A lone tyrosine, the only one in the site, sat beside a patch of leucine, methionine and valine on the target, an RNA polymerase sigma-70 region 2 domain-containing protein from a Flavobacteriales bacterium. The binder was a nanobody, numbered here sequentially. All structures and binding effects came from computation, with a model scoring each interface.

Target: MSDQELLEGLRAHDRKVVERVYELVRPGLIKYVRDNSGTRDEALDIIQEAMLVAYLHITGPDFALTSALGTYVQGIGRNLWLKHLERYKKRYTPESHLRRSDNEA

Starting nanobody: EVQLVESGGGLVQPGGSLRLSCAASGYIFMFYDFGWYRQAPGKGREFVAAIKASGGTEYADSVKGRFTISRDNSKNTVYLQMNSLRAEDTAVYYCAAKLVSKLEWKYWGQGTQVTVSS

This is the structural model for those sequences.
């Protein structure tokens, strides 16, 4: 599927296209979060948030894609994770060697 | 707008099993968290189980090990498998939904009755 076809599907609210974009970005974001002090469960939560943010931007007014779609969504996910880590630093000493062990409900 | 319709309730003997279904209408099911709540006569609504869009689950202590929540994104349906049922599980069971990252459950079904009786 081309990026144009994916964008058209997202704008048409096509569930199958949303799932395809999710599968496209899932491996890279899982690896990124796990390589950067996160757990797989935290990565899965970040991916869902990134997909929602991307979806709202793409289906909103005046959106223009300036990169590959997968790159765009992955960028959102990485930024959400970095913001999470920044909030963590403000409250705790950074632990670059440790994974987070807490589960979220 | 999301509409939720529960089914699968009924009368069952203690120790029996039921599977509840919650059919969600609307688009983009994968962006929603879902939960099951129940309400026994004369009591408030009580949390039973939840499943995140990401797949993570949570259960009330009273149902852990007996109930399993699941979701099927291809069918826009959430399930509650209830095993080893007890009289205290008798209630109207409600499906609820919210967007990921929201704290409040926004959409509610009309409920399905589960009665556990000899």
């Amino acid at each position: 599927m081309s990026d144009q076809e994916l964008l058209e599907g997202l704008r048409a609210h096509d569930r199958k296209v949303v799932e395809r974009v999710y599968e496209l970005v899932r491996p890279g974001l899982i690896k990124y979060v796990r390589d950067n002090s996160g757990t797989r469960d935290e990565a899965l939560d970040i991916i869902q948030e990134a997909m929602l943010v991307a979806y709202l931007h793409i289906t909103g007014p005046d959106f223009a894609l300036t990169s590959a779609l997968g790159t765009y969504v992955q960028g959102i996910g990485r930024n959400l994770w970095l913001k999470h880590l920044e909030r963590y630093k403000k409250r705790y000493t950074p632990e670059s060697h440790l994974r987070r062990s807490d589960n979220e409900a | 707008e999301v509409q939720l319709v529960e089914s699968g309730g009924g009368l069952v003997q203690p120790g029996g099993s039921l599977r509840l279904s919650c059919a969600a209408s609307g688009y983009i099911f994968m962006f929603y968290d879902f939960g099951w709540y129940r309400q026994a006569p004369g009591k408030g609504r009580e949390f039973v189980a939840a499943i995140k869009a990401s797949g993570g689950t949570e259960y009330a202590d009273s149902v852990k090990g007996r109930f399993t929540i699941s979701r099927d994104n291809s069918k826009n349906t959430v399930y509650l498998q209830m095993n080893s049922l007890r009289a205290e599980d008798t209630a109207v069971y409600y499906c609820a939904a919210k967007l990921v990252s929201k704290l409040e459950w926004k959409y509610w079904g009309q409920g399905t009755q589960v009665t556990v009786s000899s």

The site was mostly helical, with target Val18, Met51, Leu52 and Tyr55 forming the hydrophobic patch, and Asp45, Gln48 and Glu49 a polar flank. Each variant was compared with the template, the best design up to that point.

## Positions 53 and 101

Alanine 53 to valine, with serine 101 to glycine, came out far behind in the prediction. CDR2's Ala53 had rested against target Gln48, and CDR3's Ser101 had grazed target Glu49. No reliable pose remained, perhaps because valine needed more room.

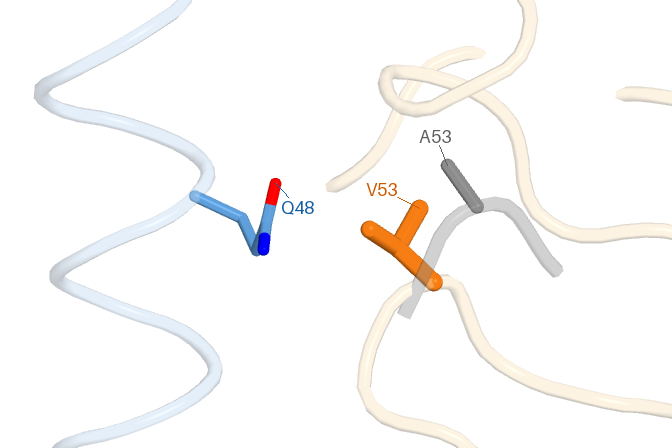
Alanine 53 to valine near target Gln48, with the old side chain gray, the new orange and target residues blue. Here and below, any dashes link polar atoms that lie close in one sampled model; the description keeps to bonds found in a majority of the models.

## Positions 58 and 103

Glutamate 58 to isoleucine and leucine 103 to arginine were together superior by the score and became the template. Position 58 in CDR2 lacked steady target contact either way. In CDR3, arginine made a hydrogen bond to target Asn103 that leucine's side chain could not, which may have helped.

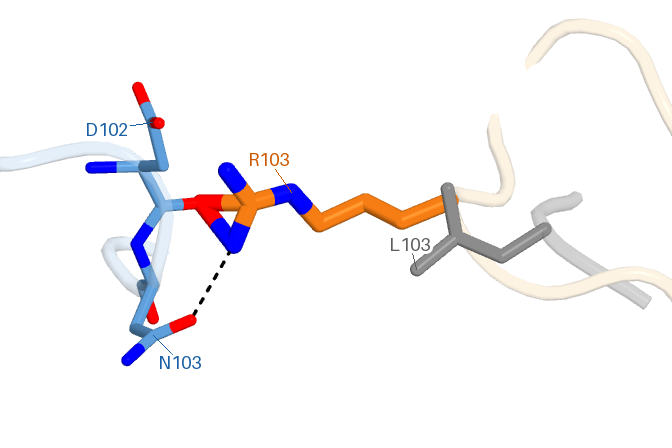
Leucine 103 to arginine beside target Asp102 and Asn103.

## Positions 28 and 30

Isoleucine 28 to phenylalanine, with methionine 30 to glutamine, was expected to reduce affinity sharply. Phe28 reached target His13 as well as Tyr55. However, Met30 had lain against target Val18 and Glu19, whereas glutamine only brushed Arg15, Val18 and Gln48. Losing that CDR1 packing plausibly outweighed the ring's gain.

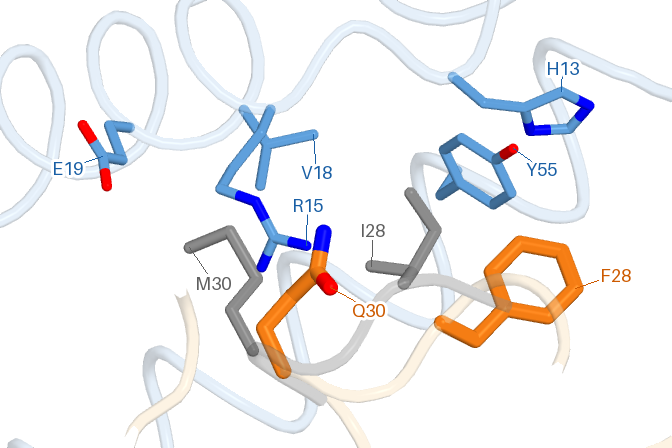
Isoleucine 28 to phenylalanine and methionine 30 to glutamine near target His13, Val18 and Tyr55.

## Positions 31 and 53

Phenylalanine 31 to leucine plus alanine 53 to aspartate proved far inferior by the score. CDR1's Phe31 had spanned target Val18, Met51, Leu52 and Tyr55, and the variant could not be placed with confidence. Both the missing ring and a new charge near the acidic flank could have contributed.

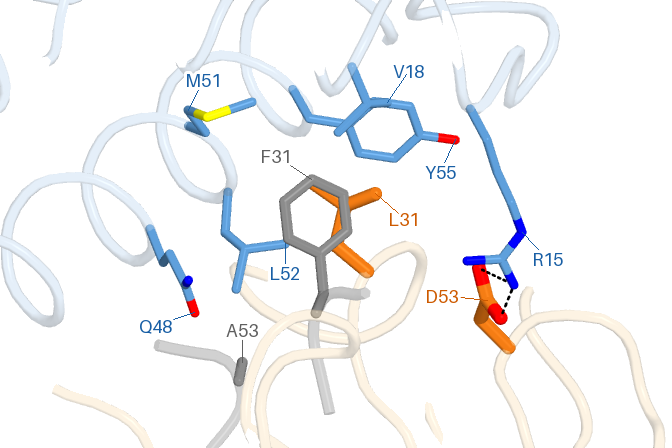
Phenylalanine 31 to leucine and alanine 53 to aspartate near target Gln48 and Tyr55.

## Positions 31 and 54

Phenylalanine 31 to glutamine and serine 54 to glycine fell far behind in the prediction. The pose became uncertain. Glutamine brought a polar amide to the hydrophobic patch, while glycine lacked the side chain with which Ser54 had touched target Leu44 and hydrogen-bonded to Asp45.

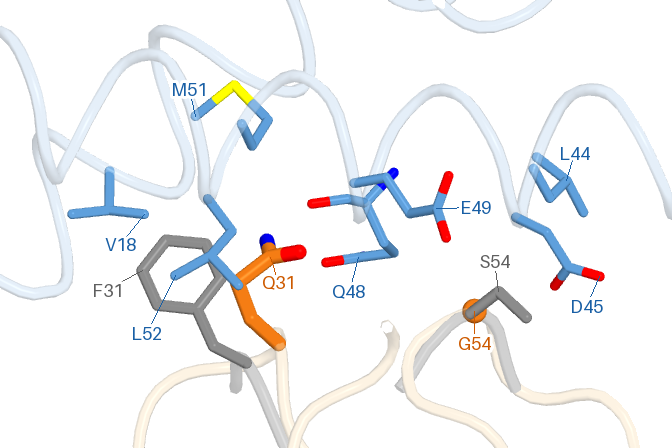
Phenylalanine 31 to glutamine and serine 54 to glycine, overlaid on the template's pose near target Asp45 and Leu52.

## Positions 32 and 101

Tyrosine 32 to leucine, with serine 101 to threonine, was expected to enhance affinity, and both were carried forward. Neither residue at 32 held a target contact. Threonine, one methyl group larger, settled against target Glu49 and Leu52, which serine had only skimmed. Binder Tyr27 also gained Leu52, so fuller coverage of that leucine was a reasonable explanation.

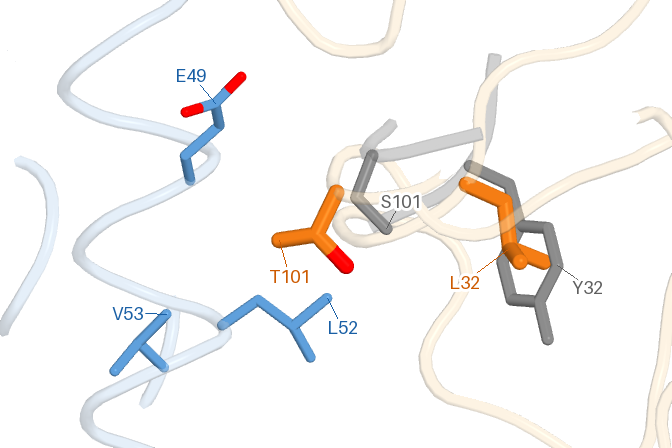
Serine 101 to threonine and tyrosine 32 to leucine near target Glu49 and Leu52.

## Positions 100 and 103

Valine 100 to serine and arginine 103 to leucine ranked far inferior by the score. CDR3's Val100 had nestled against target Gln48, Glu49 and Leu52, but serine scarcely reached Gln48 and Leu52. The pose shifted and binder Tyr27 lost Leu52. Binder Arg103 had by now lain near target Arg87. Leucine removed that like-charge pairing and grazed target Glu104, apparently without compensating.

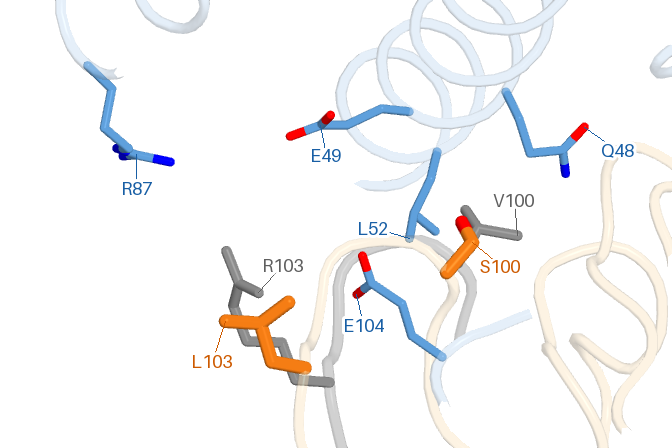
Valine 100 to serine and arginine 103 to leucine near target Leu52, Arg87 and Glu104.

## Positions 99 and 103

Leucine 99 to valine, with arginine 103 to histidine, came out behind in the prediction. In CDR3, valine kept leucine's contact with target Leu52, and histidine had no steady partner. The contacts did not explain the loss.

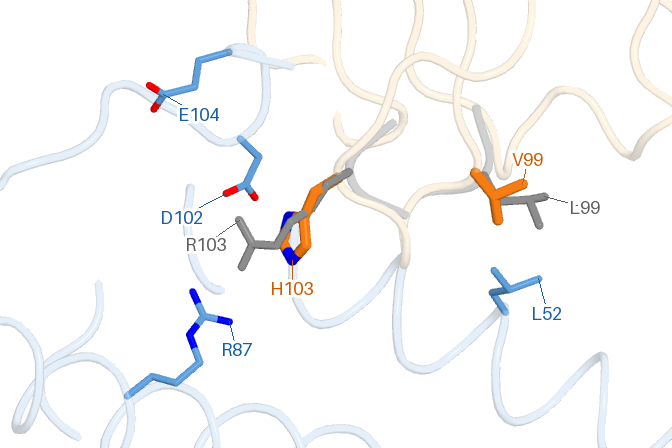
Leucine 99 to valine and arginine 103 to histidine near target Leu52 and Arg87.

## Positions 31 and 53 again

A large drop in affinity was predicted for phenylalanine 31 to tyrosine with alanine 53 to glutamate. No dependable pose emerged. Tyrosine added a hydroxyl at the hydrophobic patch, and glutamate put bulk and charge where alanine had fitted against target Gln48. Either could have been disruptive.

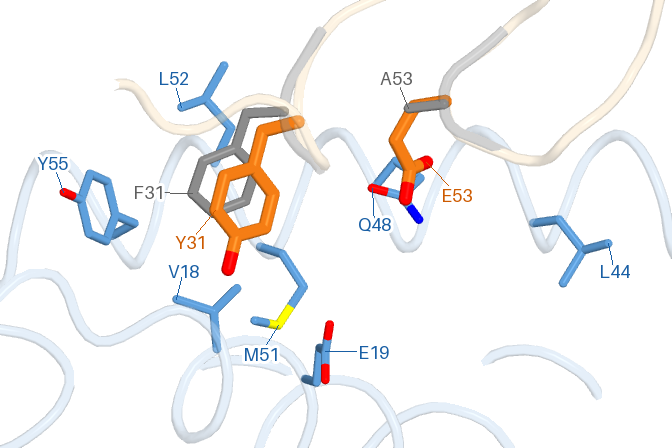
Phenylalanine 31 to tyrosine and alanine 53 to glutamate, overlaid on the template's pose near target Gln48 and Tyr55.

## Positions 98 and 100

Lysine 98 to asparagine and valine 100 to threonine were far inferior by the score. Position 98 stayed out of steady contact. Threonine, valine's shape but polar, made only glancing contacts, and binder Tyr27 lost target Leu52. Target Arg100 gained a salt bridge to binder Asp33 and a backbone hydrogen bond with binder Lys102, seemingly too little to replace the packing.

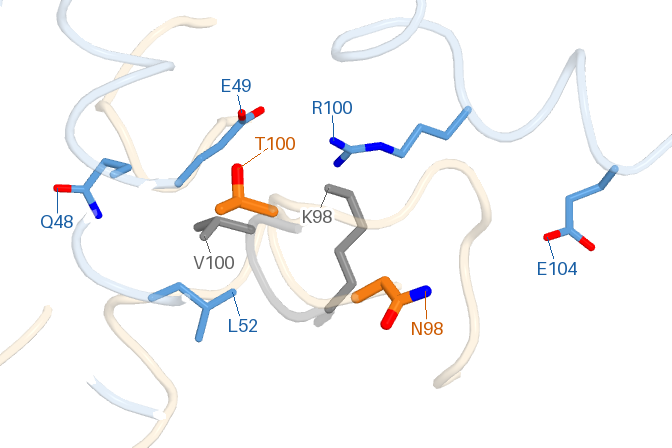
Valine 100 to threonine and lysine 98 to asparagine near target Leu52 and Arg100.

## Positions 33 and 100

Aspartate 33 to tyrosine, with valine 100 to leucine, landed far behind in the prediction. Asp33 had lacked a steady partner, while Val100 had fitted against target Gln48, Glu49 and Leu52. The model found no convincing pose, possibly because the larger side chains crowded the interface.

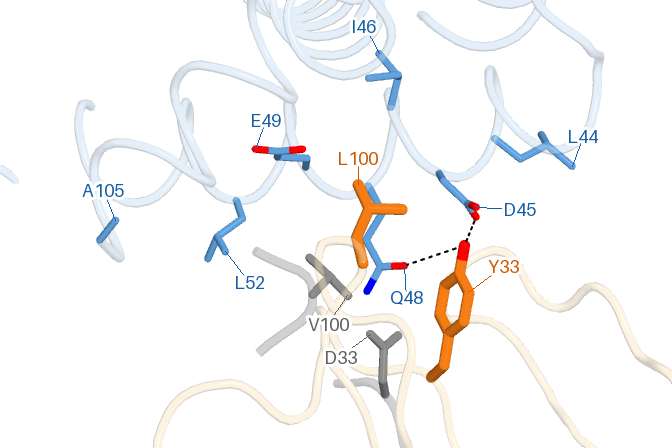
Valine 100 to leucine and aspartate 33 to tyrosine near target Asp45, Gln48 and Leu52.

## Positions 31 and 54 again

Phenylalanine 31 to tryptophan plus serine 54 to threonine was expected to reduce affinity greatly. Tryptophan kept the ring's partners and added target Gln48, and threonine retained the hydrogen bond to target Asp45. CDR1 contacts rearranged, with Tyr27 trading target Leu52 for His13 and Tyr55, and Ile28 losing Tyr55. The bigger ring may have displaced its neighbours.

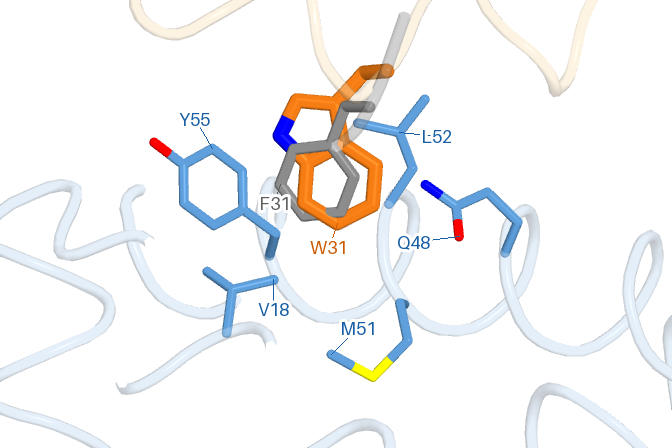
Phenylalanine 31 to tryptophan among target Val18, Gln48, Met51, Leu52 and Tyr55.

## Positions 31 and 100

By the score, phenylalanine 31 to tyrosine with valine 100 to threonine was far inferior. Tyrosine lost target Val18, threonine kept only target Glu49, and binder Tyr27 left target Leu52. The added hydroxyls probably suited these largely nonpolar contacts poorly.

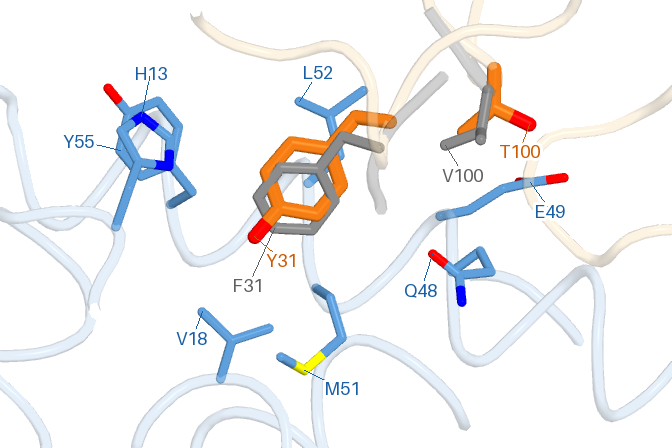
Phenylalanine 31 to tyrosine and valine 100 to threonine near target Val18, Glu49 and Leu52.

## Positions 31 and 105

Phenylalanine 31 to leucine and tryptophan 105 to serine finished far behind in the prediction. Leucine gained a backbone hydrogen bond with target Gln48 but lost Tyr55. The pose moved, costing binder Ser54, Val100 and Thr101 some packing. Trp105 had no steady target contact, though it might have supported CDR3.

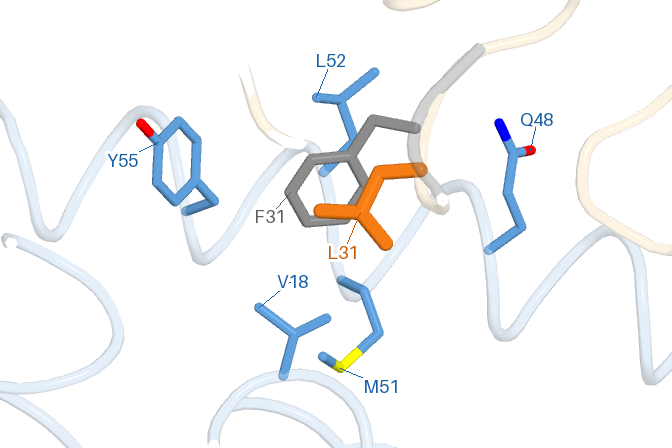
Phenylalanine 31 to leucine near target Gln48, Leu52 and Tyr55.

## Positions 31 and 103

Phenylalanine 31 to isoleucine, with arginine 103 to tyrosine, was expected to reduce affinity severely. Although the charge near target Arg87 was gone, no trustworthy pose resulted. Branched isoleucine may have been unable to cover the patch as the flat ring had.

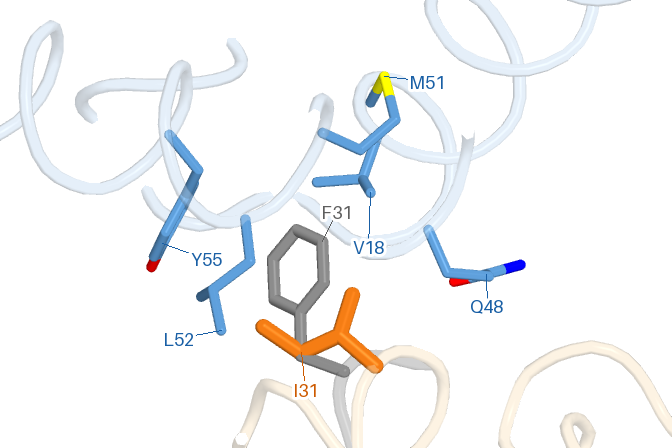
Phenylalanine 31 to isoleucine, overlaid on the template's pose near target Val18, Leu52 and Tyr55.

## Positions 27 and 28

Tyrosine 27 to phenylalanine and isoleucine 28 to valine came out about level in the prediction, so the template stayed. Despite a shifted pose, Phe27 still met target Leu52, and Val28 kept target Tyr55 while losing His13. Neither the hydroxyl nor isoleucine's extra carbon appeared essential.

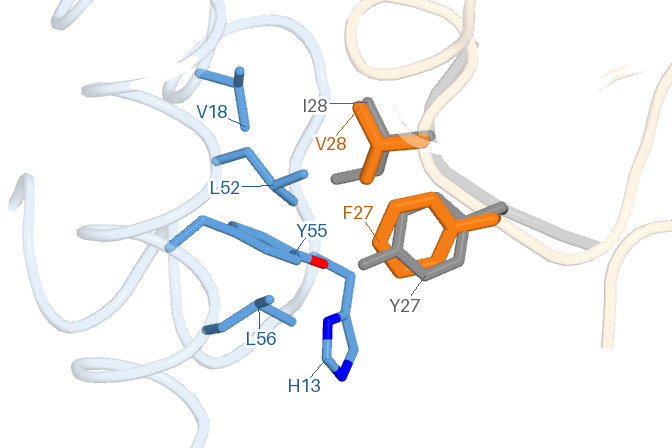
Tyrosine 27 to phenylalanine and isoleucine 28 to valine near target His13, Leu52 and Tyr55.

## Positions 28 and 104

Isoleucine 28 to threonine, with glutamate 104 to glycine, came out ahead in the prediction and was kept. Threonine gave up target His13 and Tyr55, and position 104 had no steady contact either way. Binder Tyr27 moved from target Leu52 to His13, and binder Met30 gained target Arg15. These exchanges did not clearly explain the gain.

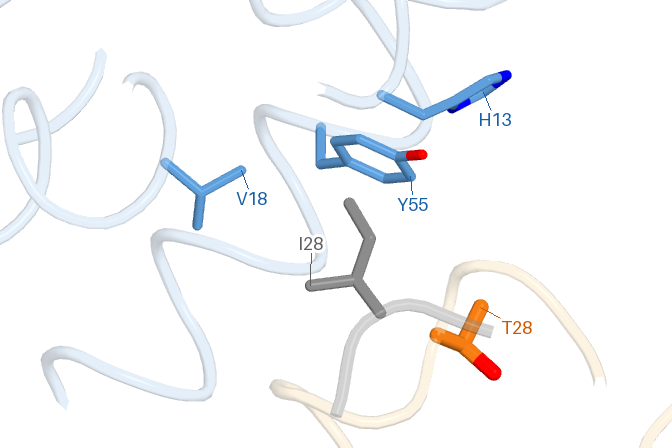
Isoleucine 28 to threonine near target His13, Val18 and Tyr55.

## What the predictions favored

That variant was the best overall, far superior to the start by the score and with a confidently modelled interface. It carried Thr28, Leu32, Ile58, Thr101, Arg103 and Gly104.

Final nanobody: EVQLVESGGGLVQPGGSLRLSCAASGYTFMFLDFGWYRQAPGKGREFVAAIKASGGTIYADSVKGRFTISRDNSKNTVYLQMNSLRAEDTAVYYCAAKLVTKRGWKYWGQGTQVTVSS

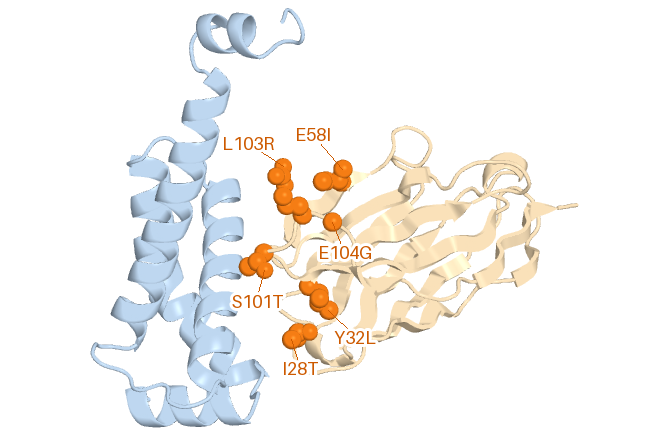
The final complex, with the target pale blue, the binder pale orange and mutated side chains as orange spheres.

Because mutations came in pairs, individual preferences remained inferences. The predictions favored phenylalanine at binder position 31, spanning target Val18, Met51, Leu52 and Tyr55, with a flexible, nonpolar methionine at 30 beside it. In CDR3, they favored leucine at 99, valine at 100 and threonine at 101, all gathered around target Leu52. In CDR2, they favored a small alanine at 53 against target Gln48, while Ser54's hydrogen bond and Lys52's salt bridge engaged target Asp45. At the edge, position 27 accepted either aromatic residue tested, and 28 tolerated smaller side chains.

The changes to avoid were those that accompanied large predicted losses: replacing Phe31, even with another aromatic, making position 30 or 100 polar, enlarging 100, altering Ser54, or adding bulk or negative charge at 53.